# Side-chain replacements in a minibinder against an Opitutaceae thioesterase

The target was a thioesterase from unclassified Opitutaceae.

Target sequence: MDVNRHANNIVYLRWVQDAAISHWRAAVDRATADAIAWVVARHEIDYKKPAFAGDVLVVRTWVEAMSAVTSERHCAIFRESDGQLLAQVRTVWCAVNPATGRPRRLPAGLDGTFVKVTSG

Starting minibinder: MKLREFDDKYLVLTPEEAIRILRRFGINIASILESAESEEEVGVKAFITESEDPNYFAVVVEVYDKNGRPIFIDLIIFPSSSREEVLEILREQ

A model of the two together, with the target as the first chain:
Amino acid sequence: MDVNRHANNIVYLRWVQDAAISHWRAAVDRATADAIAWVVARHEIDYKKPAFAGDVLVVRTWVEAMSAVTSERHCAIFRESDGQLLAQVRTVWCAVNPATGRPRRLPAGLDGTFVKVTSG
Amino acid sequence: MKLREFDDKYLVLTPEEAIRILRRFGINIASILESAESEEEVGVKAFITESEDPNYFAVVVEVYDKNGRPIFIDLIIFPSSSREEVLEILREQ
């Protein structure tokens, strides 16, 4: 089992992507999901503490803002046993047409469905 | 009770099954889900999925409002060594 910081960095990004895809598929209908692919334009991650073998982790994810072609996603990664924040992640996703790979505009109104409700 | 078949990607859990797993492992959101389930204030959808890293699997918990809009989504990442204990919980009545 690899417990060094390098291995933790790679695993965190995999989980961030898993969380983002799960949220997307939960938030939109199948036609929308099939029409849009997401590619990462930028990850910003602050590593606070390492994760170790056997830890149970919680990745909480939400979308803070959207533009015409991007979403700004945040993830917080916690160790469950002690509640410690292990990492904070900000990711900019770019919407692309899956057939062409070119950026495409997001459907109108998607921010009302997908962006986190601040009071709730 | 019958165990549900795993497909290549996920196993759907009832909210009660998800709560039992989360409670067994002391996961903090279990109490929020219990309150939501009993009071019908929010919808809960949960499932087990495999991670791309075979050393882990995840319990995904989606919480959404009365209009079906996701409020938040948590992935609870378990080491694969916990898989048998999770399956045991699913077999319990």

All structures and outcomes described here were predicted by computation, and none was measured in an experiment.

## 1. F72W, I76L and F78W

The F72W/I76L/F78W candidate showed far poorer predicted binding than the starting design, which served as the current lead. All three positions lay on the binder's fourth strand, where F72 had rested against target R60, I76 against V58 and F78 against V56. The candidate could not be placed reliably on the target. The tryptophans may have been too bulky, or leucine the wrong shape, but the effects could not be separated.

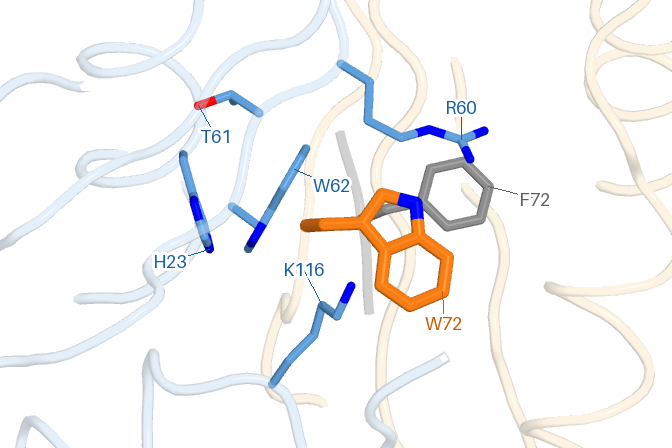
F72W near target H23, R60, T61, W62 and K116, with the old side chain gray, the new one orange and target residues blue. Throughout, dashed lines are the polar contacts of just the one model drawn; the text follows the consensus of the predictions, so the two can differ.

## 2. E62R, I73V and P79R

With E62R, I73V and P79R, the predictions pointed to a worse binder. In the current lead, E62 on the third strand only grazed target S22 and A26. On the fourth strand, I73 lay against target H23 and T61, and P79 against G54. Valine shortened a hydrophobic side chain and the arginines added positive charge, but without a dependable model of the complex, the cause stayed open.

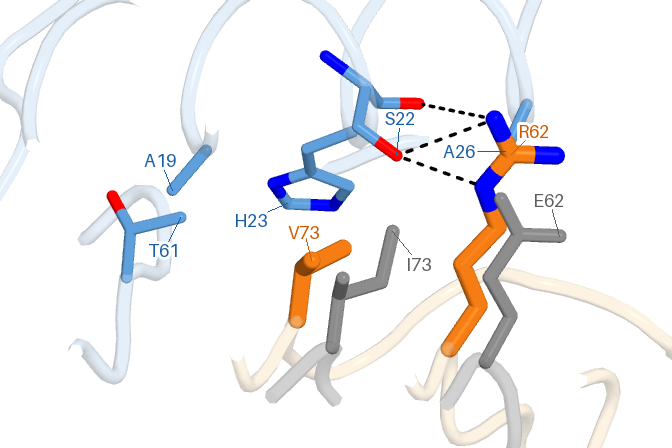
I73V and E62R, with target A19, S22, H23, A26 and T61.

## 3. R69E, I73L and F78M

Bearing R69E, I73L and F78M, the binder was predicted to bind less strongly. Its loop residue R69 had hydrogen-bonded to the backbone of target G112 and lain against G112, T113 and V117, whereas glutamate merely brushed T113. M78 lost the contact with target V56. L73 kept the contacts of isoleucine, including a backbone hydrogen bond to target T61, and also reached A19 and S22. Any benefit there was apparently outweighed.

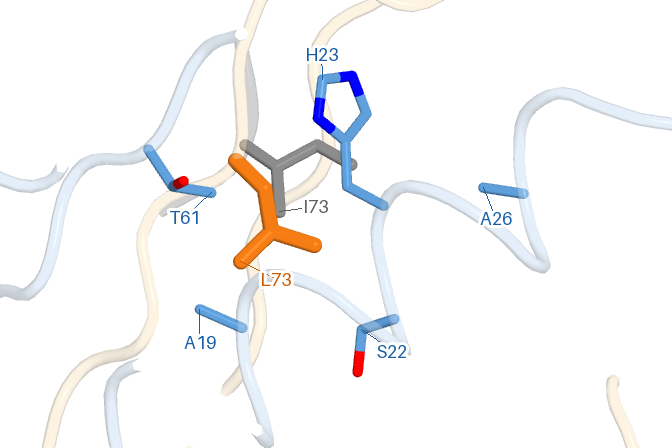
I73L among target A19, S22, H23, A26 and T61.

## 4. D74Y

The D74Y candidate showed essentially unchanged predicted binding, and the current lead was kept. D74, on the fourth strand, had touched target V58 and formed a salt bridge with R60. Tyrosine simply lay against R60, as aromatic rings often do with arginine.

Elsewhere, binder V60 gained contact with target S22, and binder P70 with F114, while R69 lost its hydrogen bond and I77 its side-chain contact with target L57. The gains and losses seem to have balanced.

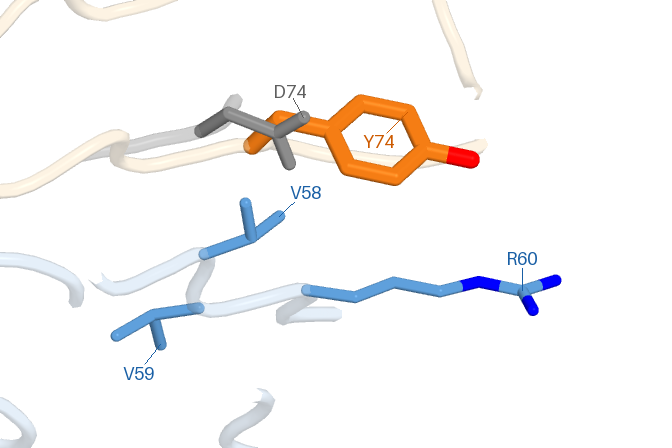
D74Y beside target V58, V59 and R60.

## 5. N28S, R69M and L75E

N28S, R69M and L75E together gave what was probably a worse binder, according to the modelling. Serine lost the hydrogen bond from position 28, in the second helix, to target E80, and M69 retained contact only with G112.

On the fourth strand, L75 had lain against target D18 and A19. Glutamate preserved the backbone hydrogen bond to target V59 but brought a negative charge close to D18. Repulsion plausibly contributed, and a new contact between binder I77 and V59 did not rescue the candidate.

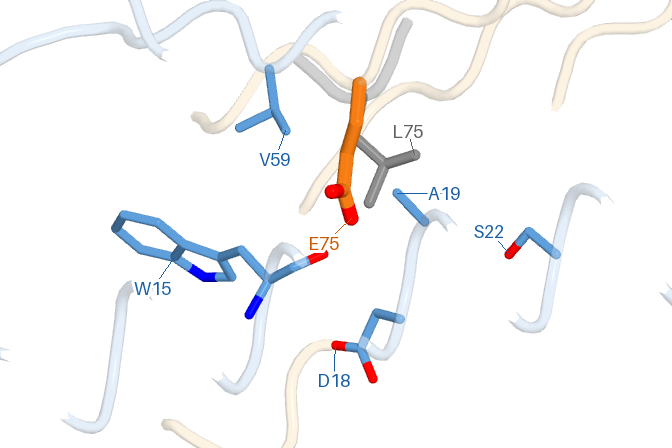
L75E with target W15, D18, A19, S22 and V59.

## 6. I76K

Carrying I76K alone, the binder was expected to bind far less strongly, and no credible bound arrangement emerged. Isoleucine had covered target V58 from the middle of the fourth strand, between L75 and I77, whose backbones paired with the target's strand. Its branched, hydrophobic side chain suits both a strand and a valine neighbor. A flexible, charged lysine probably gave up those advantages.

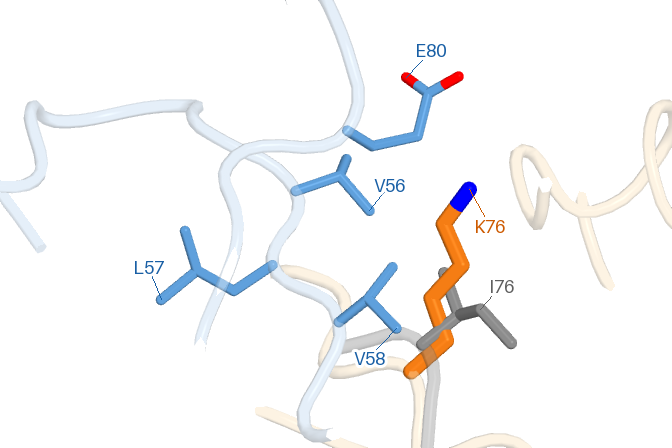
I76K near target V56, L57, V58 and E80.

## 7. E62Q, R69N and D74E

The E62Q/R69N/D74E candidate showed poorer predicted binding. Q62 skimmed target S22 and A26 just as glutamate had, and E74 kept both the V58 contact and the salt bridge to R60. The visible loss was at N69, which was too short to do more than graze target G112 and T113. That made position 69 the likeliest cause, although this candidate did not isolate it.

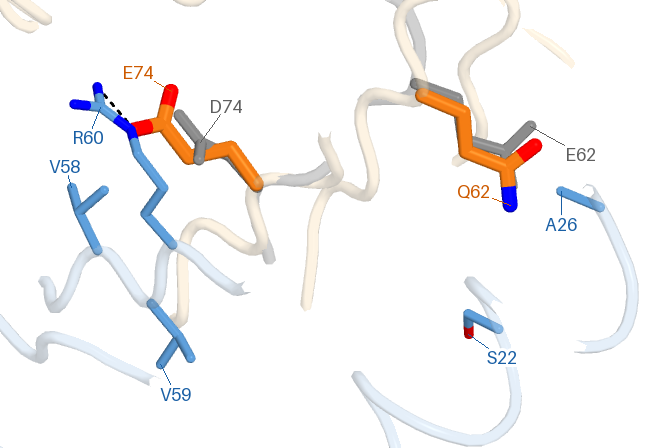
D74E and E62Q, with target S22, A26, V58, V59 and R60.

## 8. D74I

D74I was modelled as a probable loss in binding. Isoleucine gave up the salt bridge to target R60 and made only glancing contact with V58 and V59, while binder F72 also lost its hold on R60. Tyrosine had dropped the same salt bridge without a net penalty, but it had stayed against the arginine. The comparison suggested that engaging R60 mattered, whether by charge or by a ring.

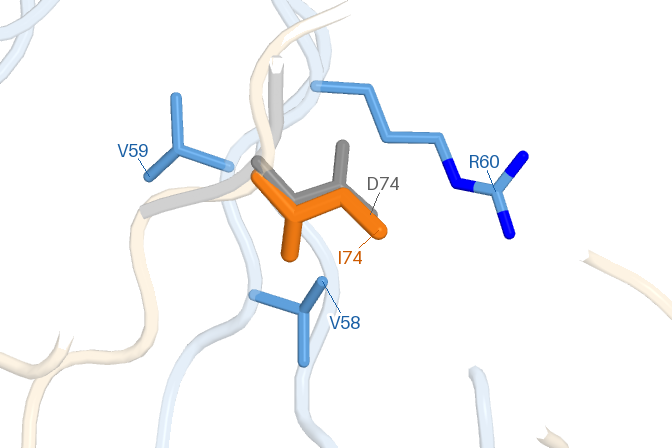
D74I beside target V58, V59 and R60.

## 9. D53F, D74N and I76M

With D53F, D74N and I76M in place, the binder was predicted to bind far less strongly. The loop residue D53 had formed a salt bridge with target R14, so two of these replacements removed acids that faced arginines. The third changed the side chain covering target V58. Each was a plausible liability, but the modelled complex was too uncertain to tell them apart.

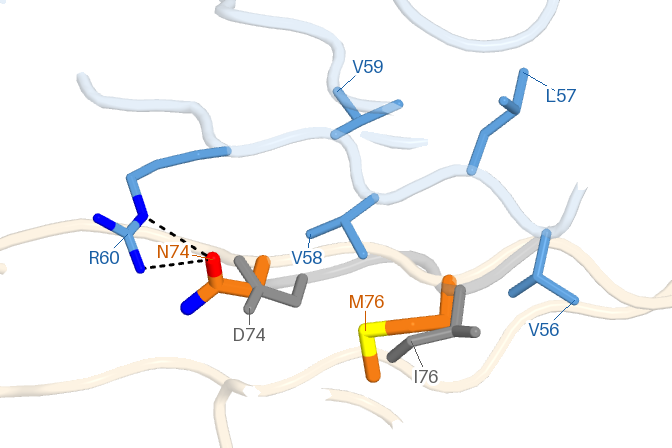
D74N and I76M along target V56, L57, V58, V59 and R60.

## 10. E62K

The E62K candidate showed weaker computed binding. Lysine settled against target A26, where glutamate had only brushed S22 and A26, so the contacts did not explain the decline. The charge reversal may have been unfavorable over a longer range or within the binder itself.

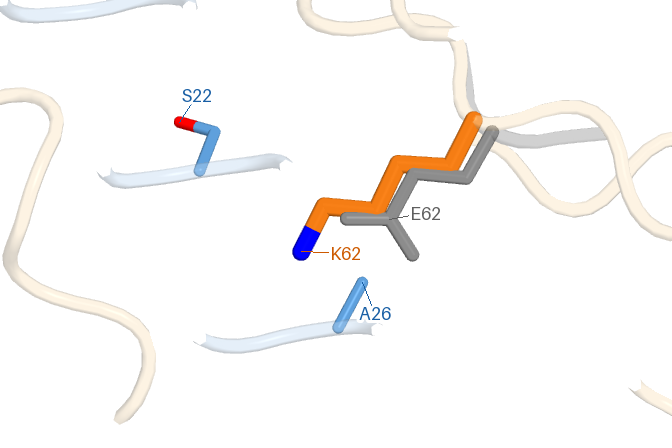
E62K next to target S22 and A26.

## 11. E52K, L75V and F78R

For E52K, L75V and F78R, the prediction was a probably worse binder, with no trustworthy placement on the target. The loop residue E52 had been in faint contact with target D18, so lysine might have offered an attraction. However, valine shortened the side chain lying over target D18 and A19, and arginine put a charge where F78 had met V56. No single replacement could be blamed.

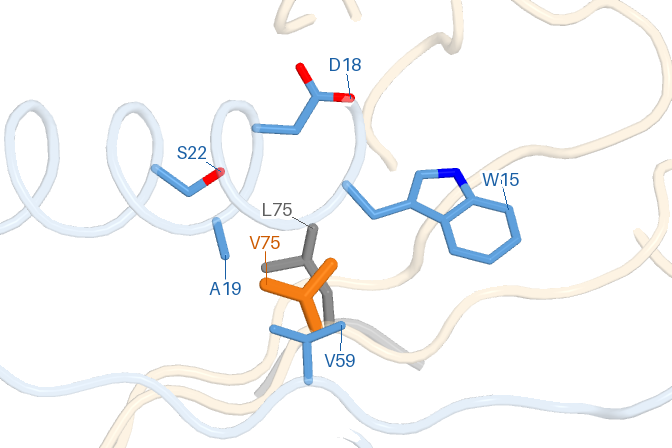
L75V with target W15, D18, A19, S22 and V59.

## 12. R69E

Bearing only R69E, the binder was expected to hold the target less strongly. Glutamate just skimmed target A27 and T113, losing arginine's hydrogen bond and its close fit against G112, T113 and V117. This replacement was therefore harmful without the two that accompanied it in candidate 3. Since the hydrogen bond had also vanished in the neutral D74Y candidate, arginine's reach or positive charge may have mattered more than that bond.

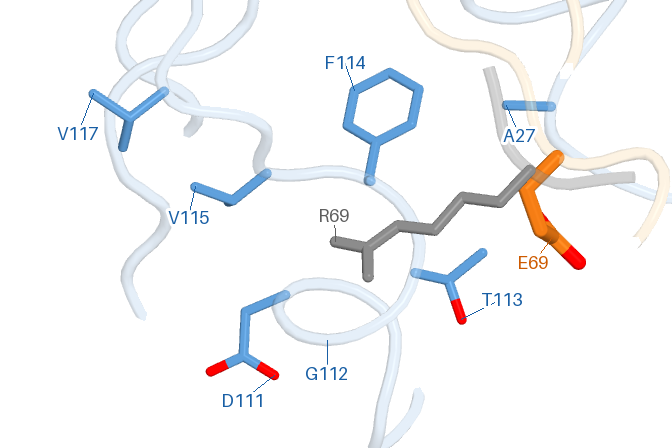
R69E near target A27, G112, T113 and V117.

## 13. D53E, I73P and I76S

The D53E/I73P/I76S candidate showed far poorer predicted binding and gave no reliable complex. E53 kept the charge that had faced target R14, but proline lacks the backbone NH used in strand pairing and probably disrupted the link from position 73 to target T61. Serine removed the hydrophobic cover over target V58. As with leucine, lysine and methionine, a candidate that replaced I76 fell a long way, though only lysine had been tried alone.

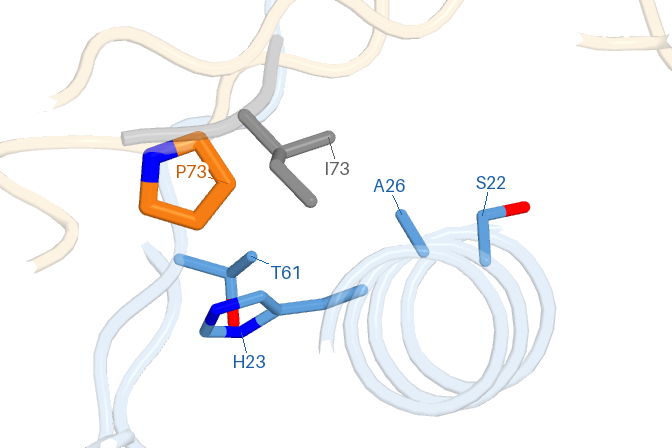
I73P with target S22, H23, A26 and T61.

## 14. I27V, N55D and F72E

I27V, N55D and F72E produced what was probably a far better binder by prediction, and this candidate became the current lead. E72 still lay against target R60, as phenylalanine had, but added a salt bridge alongside that of D74. In the loops, V27 kept the contact with target E80, and D55 lightly touched target M1, where asparagine had had no lasting partner.

The binder also shifted on the target, bringing its F47 against S22 and its I77 against V59, while its F78 left V56. The added charge pairing was an appealing explanation, but E72 was never tried alone.

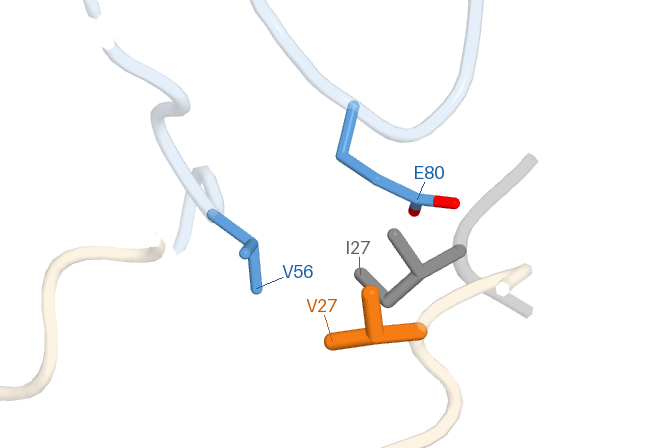
I27V beside target V56 and E80.

## 15. I71V, E72L and D74Y

Given I71V, E72L and D74Y, the binder was predicted to bind less strongly than the new current lead. On the fourth strand, V71 sat closer to target K116 than isoleucine had, L72 lay against R60 and W62, and Y74 against R60. Neither of the last two could form a salt bridge.

The binder shifted again. Its E62 and P70 gained hydrogen bonds to target S22 and H23, respectively, but F47 left S22, S51 lost a hydrogen bond to D18, and R69 left V117. Hydrophobic contact seemed a poor exchange for the acids facing R60, although the wider rearrangement may also have counted.

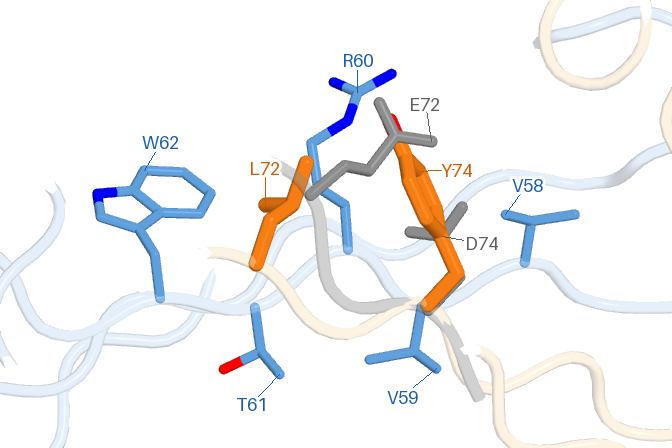
D74Y and E72L along target V58, V59, R60, T61 and W62.

## 16. I32F

The I32F candidate showed better predicted binding and became the current lead. Neither side chain at this position in the second helix made lasting contact with the target. Instead, binder I29 gained a backbone hydrogen bond to target E80, F47 reached A26, and binder V60 met S22. The larger ring may have adjusted the binder's internal packing and so repositioned its contact surface.

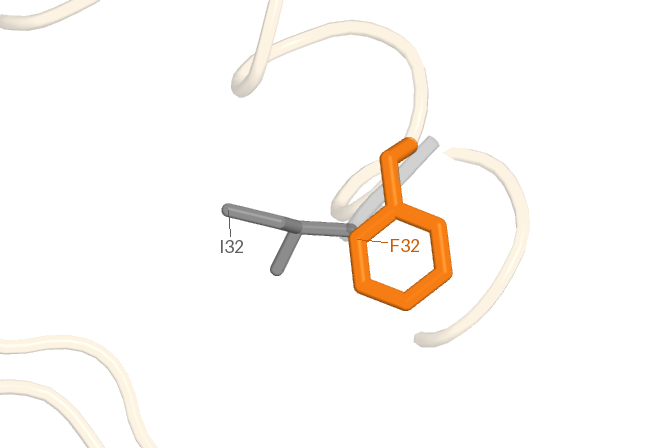
I32F, with no target residue close enough to be drawn.

## The final design and what the target favored

The best design overall carried I27V, N55D and F72E from candidate 14 and I32F from candidate 16. It was predicted to bind far better than the starting design, with a confidently modelled interface.

Final sequence: MKLREFDDKYLVLTPEEAIRILRRFGVNIASFLESAESEEEVGVKAFITESEDPDYFAVVVEVYDKNGRPIEIDLIIFPSSSREEVLEILREQ

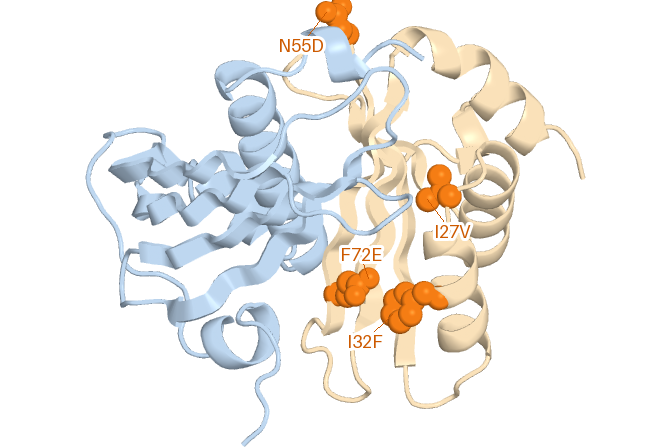
The whole final complex, with the target pale blue, the binder pale orange and the side chains that differ from the start as orange spheres.

The predictions favored a binder strand paired with the target's, with I73, L75 and I77 making backbone hydrogen bonds to target T61, V59 and L57. Their hydrophobic side chains also reached the target helix at H23, A19 and W15. Between them, isoleucine was preferred at 76, which had faced target V58 at the start.

Around that core, the best design placed acids against the target's arginines: E72 and D74 at R60, and D53 at R14. It kept a long arginine at 69 against target G112 and V117. Binder residues 27 to 29 held target E80, apparently helped indirectly by F32, while binder F47 and V60 covered target S22.

The predictions argued most directly against lysine at 76 or 62, glutamate at 69 and isoleucine at 74. With less certainty, because other replacements came along, they also disfavored proline in the pairing strand, an acid at 75 beside target D18, and removing both acids that faced R60.